A binder for this site on dihydroneopterin aldolase from Pseudomonadota faced a mixed chemical problem. The largely helical surface placed nonpolar side chains among carboxylates and amides, and polar groups are costly to remove from water unless they find new partners. A 63-residue minibinder was varied against this surface, with each mutant compared with the parent sequence, meaning the best design up to that point. All structures and verdicts on binding came from computed predictions, not measurements.

Target sequence: MDKIFLHGMKAETLIGVYAWEREQKQTLLLDIDIGVPPQSAASDDIADTIHYADVCQAIRQSLGHQNFMLLEALAEHVAELVLQDFGALWVRVRVVKPGILEGVRETGVEIERSAL

Starting binder: NLVREYKKRLRKIFIRFLRYSDKNPEAYRYEELVRAILRANLSAEELKKVVEFMEKEAEKIEQ

Computed backbone of the complex, before any changes:
Amino acid sequence: MDKIFLHGMKAETLIGVYAWEREQKQTLLLDIDIGVPPQSAASDDIADTIHYADVCQAIRQSLGHQNFMLLEALAEHVAELVLQDFGALWVRVRVVKPGILEGVRETGVEIERSAL
Amino acid sequence: NLVREYKKRLRKIFIRFLRYSDKNPEAYRYEELVRAILRANLSAEELKKVVEFMEKEAEKIEQ
């Protein structure tokens, strides 16, 4: 299984449970790792149709129209997008909500999902 | 498996609409529709009809 990736991608979205979070978009940082079949790397299937710019555009566009409360739900949505819309075999989604809590460098969630 | 093959064609069509979506609201609406169809668990016969329709619509958008 070969891996394609997008790391440090910024996306604007509504996220969180507080009233102010419901009314203004926040910038999230995403790391996306995408598993593709080795056959796809040698053929014109996923490797020929997957372009880093397309994945970035699809995620940013989708999150611009979403209003998740939980970061885990947002991460699941992004994983499903990559698996279903791009036909990936596997995906890892790491989402960092920017904002420094005192004594904490970064906060976020990371999930892994397979197309099964 | 015919379902898998038609879904591969739909994903290629999804990319065609996606690349026009930032400047063409009709392309964005078709993009959303293809994404919903990919999740709808349709039969091969149903998917064939959708693919044939969507390929024609993508050609119109790209002209």

In the starting model, binder helix 1 laid F14 against target D85 and F86, I15 against target D54 and F86, and L18 against target D54, Q57 and A58. Binder R11 hydrogen-bonded to the backbone of target Q84, and binder R19 paired with target D54. From helix 2, Y28 reached target Q61 and H65, while R35 and R39 formed salt bridges with target D85.

The replacement L18F, in helix 1, was predicted to impair binding severely. The leucine had rested on target D54, Q57 and A58, with its backbone hydrogen-bonded to Q57, whereas the mutant could not be placed reliably on the target. A rigid aromatic ring was probably too bulky for this spot.

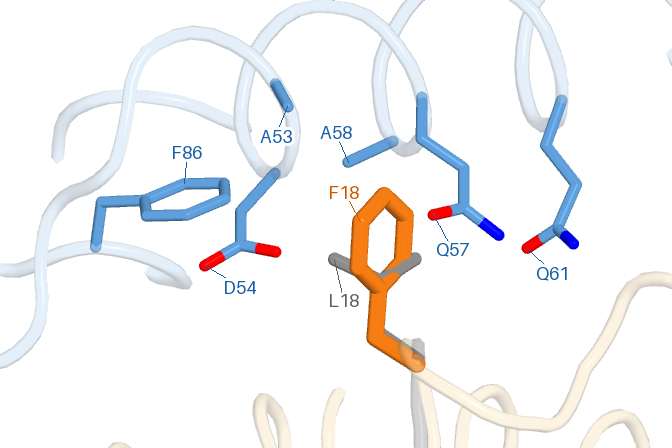
L18F overlaid on the parent pose, with the old side chain in gray, the new one in orange and target residues, including D54, Q57 and A58, in blue. In every panel, a dashed line is a polar contact in that particular model; the description keeps to bonds found in a majority of the models.

A large predicted impairment of binding followed from I15Y, one helical turn away. Isoleucine had fitted against target D54 and F86, and with tyrosine no dependable arrangement emerged. The longer ring and its hydroxyl may have lacked room between the two proteins.

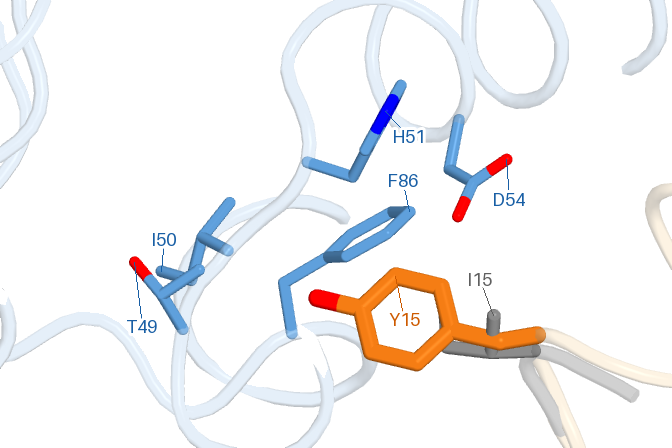
Binder replacement I15Y beside target T49, I50, H51, D54 and F86.

R9Q, earlier in helix 1, was predicted to improve binding. Neither arginine nor glutamine made a lasting contact with the target, although a hydrogen bond appeared elsewhere, between binder S21 and target Q61. The contacts at position 9 did not explain the gain, which may have been indirect. This mutant became the parent sequence.

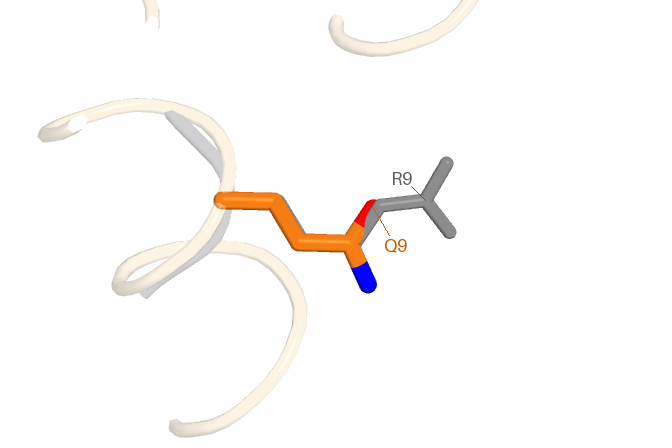
Binder replacement R9Q, with no target residue near enough to be drawn.

On that background, I15T was predicted to impair binding. Threonine kept the contact with target D54 but lost the one with F86. A new salt bridge from binder K8 to target D48 and contact between binder K12 and target A47 did not compensate. Threonine is branched like isoleucine but smaller and more polar, which suggested that nonpolar contact with the F86 ring mattered.

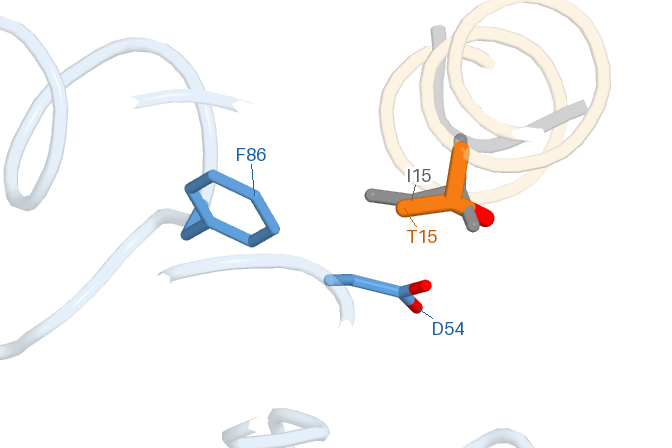
I15T in the binder, shown with target D54 and F86.

In helix 2, L38D was predicted to impair binding greatly. The leucine had only grazed target Q84 and D85, yet the mutant had no well-defined position on the target. So little lost contact hardly accounted for the result; plausible causes were repulsion from D85 and the low helix propensity of aspartate.

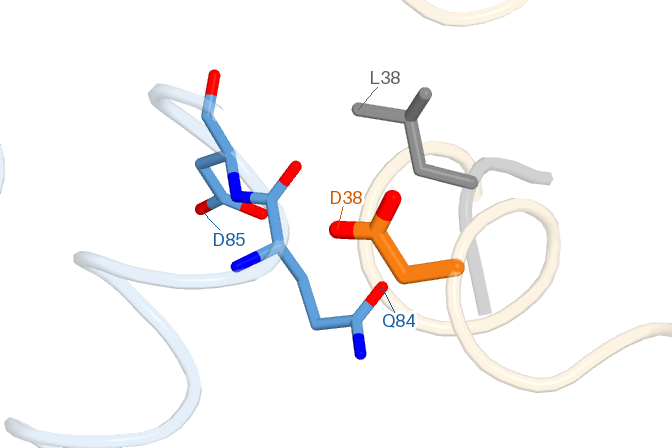
L38D superimposed on the parent pose, near target Q84 and D85.

The prediction for Y28E, also in helix 2, was impaired binding. Tyrosine had lain against target Q61 and H65 and hydrogen-bonded to H65. Glutamate still bonded to H65, and binder E31 gained a hydrogen bond to target Q61, but the packing was gone. The broad face of the ring therefore seemed more valuable than these polar contacts.

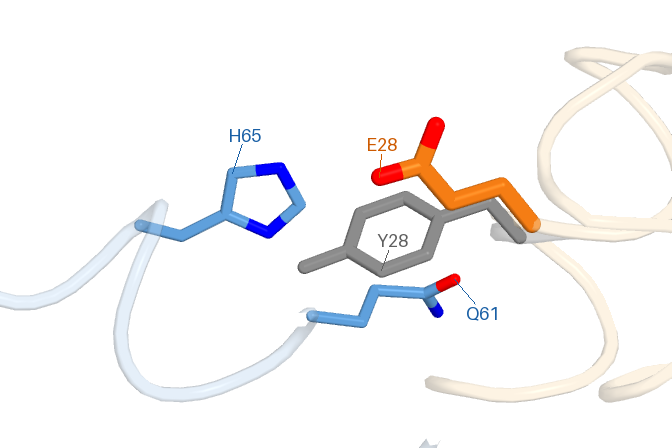
Binder replacement Y28E next to target Q61 and H65.

Binding was predicted to be strongly impaired by R39L, farther along helix 2. The arginine had leaned on target Q84 and formed a salt bridge with D85, while the mutant yielded no trustworthy model of the complex. Leucine could not pair with a carboxylate and was presumably a poor match for such polar surroundings.

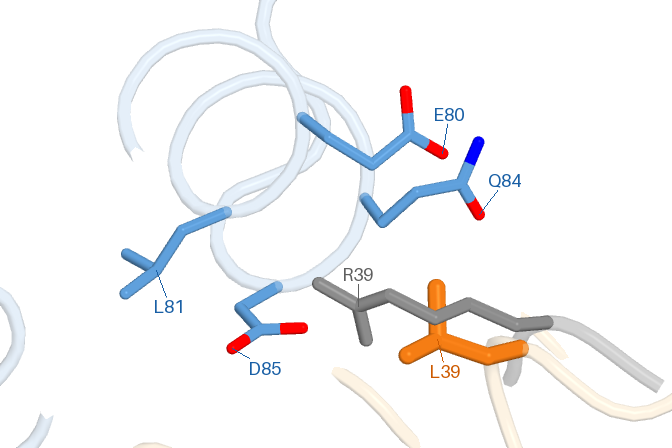
R39L in the binder, with target E80, L81, Q84 and D85.

The helix 1 mutant I15S showed a severe impairment of predicted binding. The packing of isoleucine on target D54 and F86 gave way to an uncertain placement of the whole binder. Serine offers even less nonpolar surface than threonine, and its larger penalty fitted a need to cover F86.

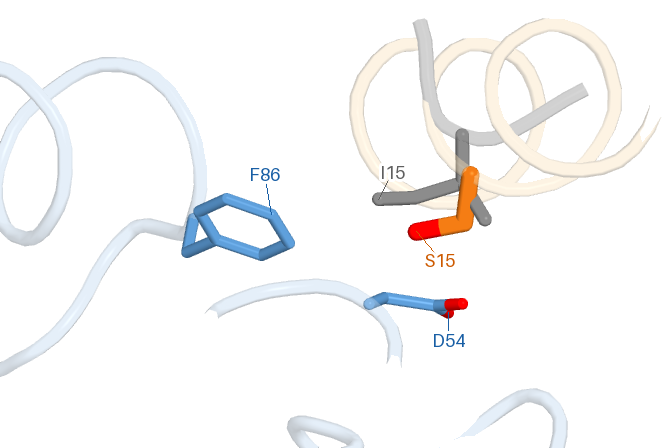
Binder replacement I15S alongside target D54 and F86.

L38T was predicted to impair binding. Where leucine had brushed both target Q84 and D85, threonine brushed only Q84. Binder Y28 also lost its hydrogen bond to target H65, while binder E31 gained one to target Q61. These distant changes suggested that a β-branched residue, less suited to a helix, had altered the seating of helix 2.

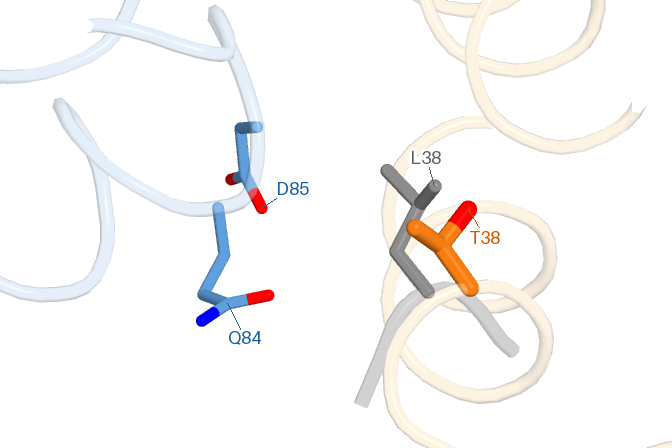
L38T in the binder, shown with target Q84 and D85.

Removing a helix 1 side chain through F14G was predicted to impair binding sharply. The phenylalanine had pressed against target D85 and F86, and without it no reliable complex was obtained. Glycine both deletes the aromatic surface and tends to loosen a helix, and this mutant could not separate the two effects.

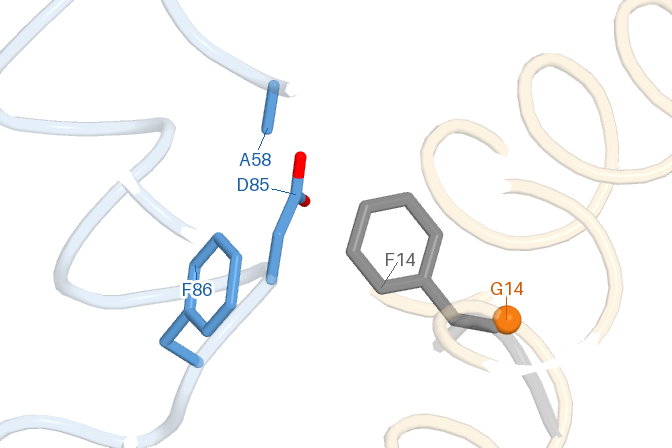
F14G overlaid on the parent pose, with target A58, D85 and F86.

For R35Q, in helix 2, the predicted impairment of binding was large. Arginine had both packed against target D85 and formed a salt bridge with it, whereas glutamine left the binder's position unresolved. A shorter, neutral side chain apparently could not stand in for the charged one, despite its ability to form hydrogen bonds.

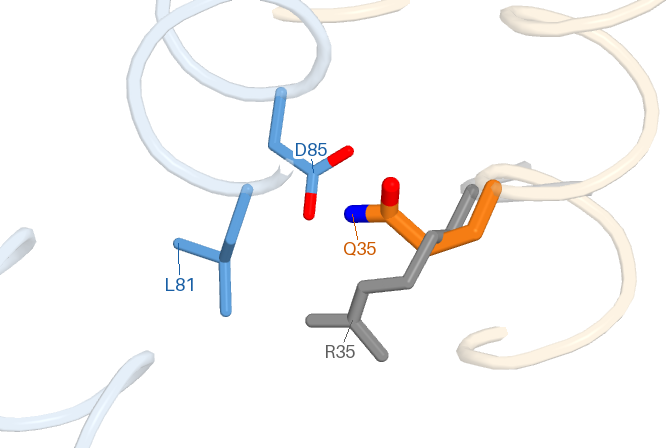
R35Q placed on the parent pose, beside target L81 and D85.

Enlarging binder position 38 with L38F was predicted to impair binding. The ring turned leucine's glancing contact into real packing on target D85. Binder R39 also gained packing and a salt bridge with target E80, and binder K8 paired with target D48. These added contacts did not explain the outcome, although shielding a carboxylate from water with a nonpolar ring may have carried a cost.

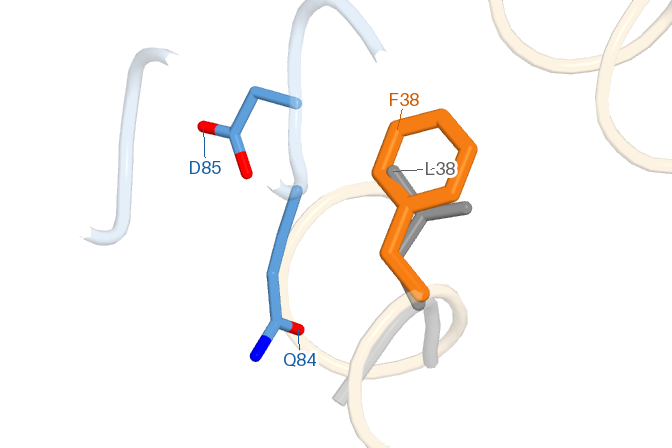
Binder replacement L38F near target Q84 and D85.

R19Q, toward the end of helix 1, was predicted to impair binding heavily. It removed the salt bridge to target D54, and no convincing bound arrangement remained. As at binder position 35, a neutral amide appeared to be an inadequate partner for a target aspartate.

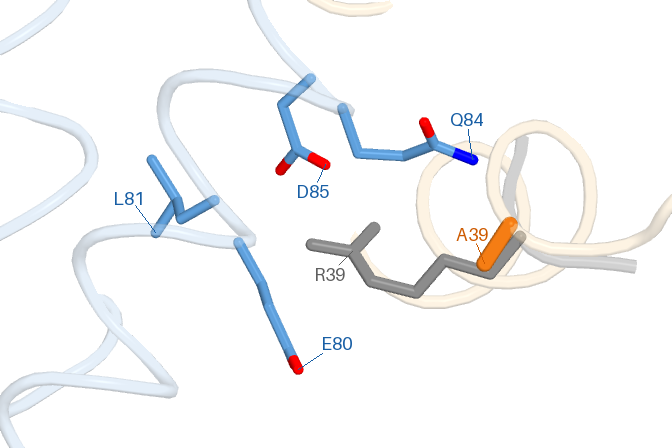
R19Q in the binder, with target I46, H51, D54 and Q57.

Predicted binding was impaired by R39A, in helix 2. Alanine lost the salt bridge to target D85 and scarcely reached Q84, and the hydrogen bond from binder Y28 to target H65 disappeared. Both neutral replacements at position 39 thus pointed to a role for the positive charge. Alanine may have cost less than leucine because it put less nonpolar bulk among polar groups.

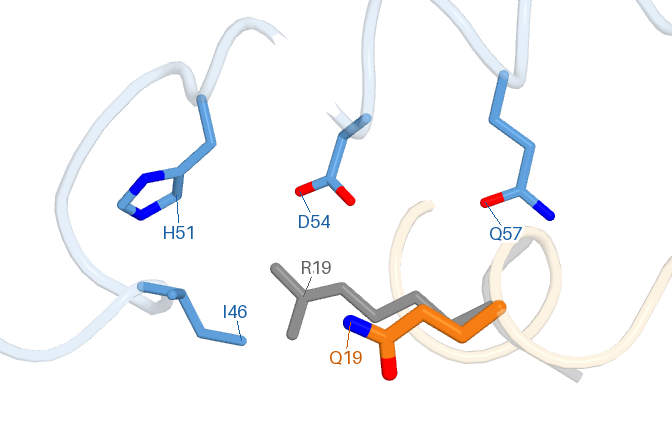
Binder replacement R39A beside target E80, L81, Q84 and D85.

With I15P, binding was predicted to be drastically impaired. No credible interface took the place of isoleucine's contacts with target D54 and F86. Proline lacks the backbone amide hydrogen needed within a helix, so it probably distorted helix 1 as well as changing the packing surface.

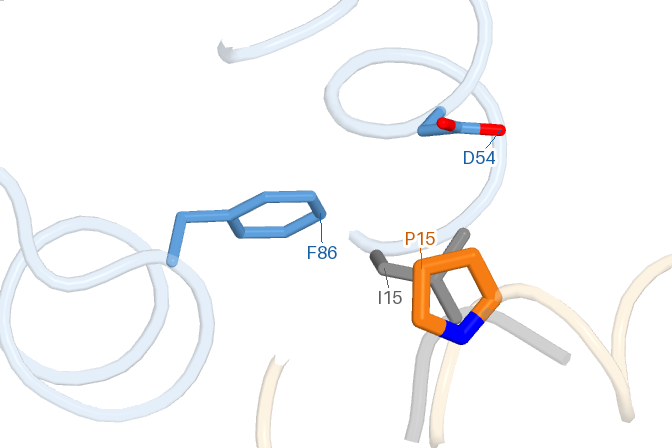
I15P superimposed on the parent pose, near target D54 and F86.

The charge reversal E31K, in helix 2, was predicted to improve binding greatly. Glutamate had made only marginal contact with target Q61, whereas lysine hydrogen-bonded to it. Binder D22 also gained a hydrogen bond to Q61, and binder R39 gained a salt bridge with target E80, although binder Y28 lost its hydrogen bond to target H65. Glutamate had itself bonded to Q61 in the Y28E and L38T mutants, so such a bond did not guarantee improvement. A better charge match to the acidic site may also have contributed. The replacement was kept.

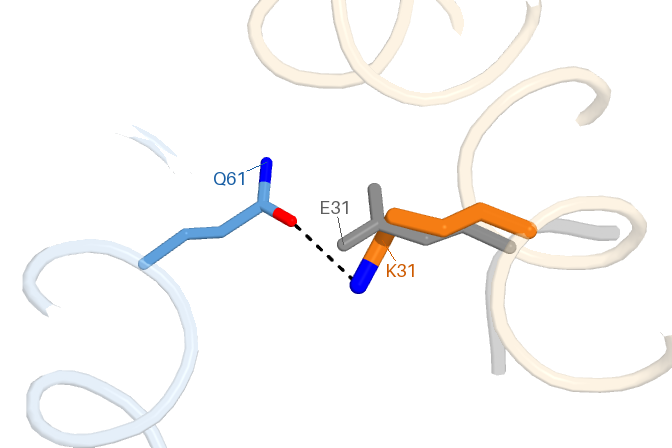
Binder replacement E31K next to target Q61.

The best design overall combined R9Q and E31K, and its predicted binding was greatly improved over that of the starting binder, with a confidently modelled interface.

Final binder: NLVREYKKQLRKIFIRFLRYSDKNPEAYRYKELVRAILRANLSAEELKKVVEFMEKEAEKIEQ

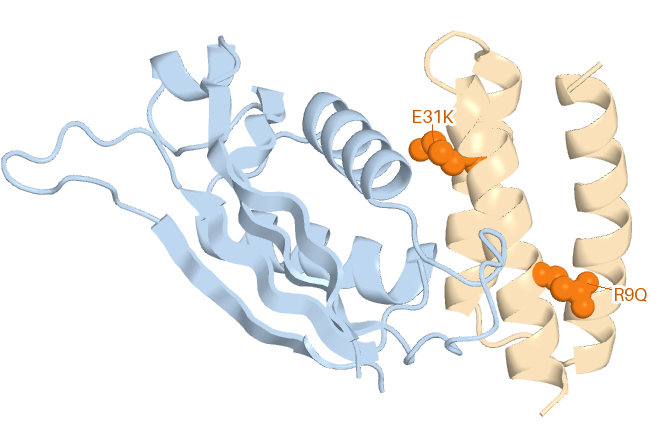
The whole final complex, with the target in pale blue, the binder in pale orange and the side chains changed by R9Q and E31K as orange spheres.

Taken together, the predictions favored a closely fitted nonpolar strip on binder helix 1. It comprised an aromatic ring at position 14 against target D85 and F86, isoleucine at 15 against target D54 and F86, and leucine at 18 against target D54, Q57 and A58. Around this strip they favored positive charge, with binder R19 paired to target D54, binder R35 to target D85, and binder R39 to target E80 and D85. Binder R11, lying along target Q84 to G87, and binder K12, paired with target D48, also belonged to the final interface but were never varied.

Near target Q61 and H65, the favored binder offered an aromatic face at position 28, whose hydrogen bond appeared dispensable, and lysine at 31, with S21 and D22 supplying further polar contacts. Glutamine was preferred to arginine at binder position 9, away from the interface, and leucine was preferred at 38 to the acidic, β-branched and aromatic alternatives tried. The changes to avoid in the binder, according to the predictions, were aromatic bulk at 15 or 18, small polar residues or proline at 15, loss of the ring at 14 or 28, and neutral replacements for the arginines that formed salt bridges with the target's aspartates.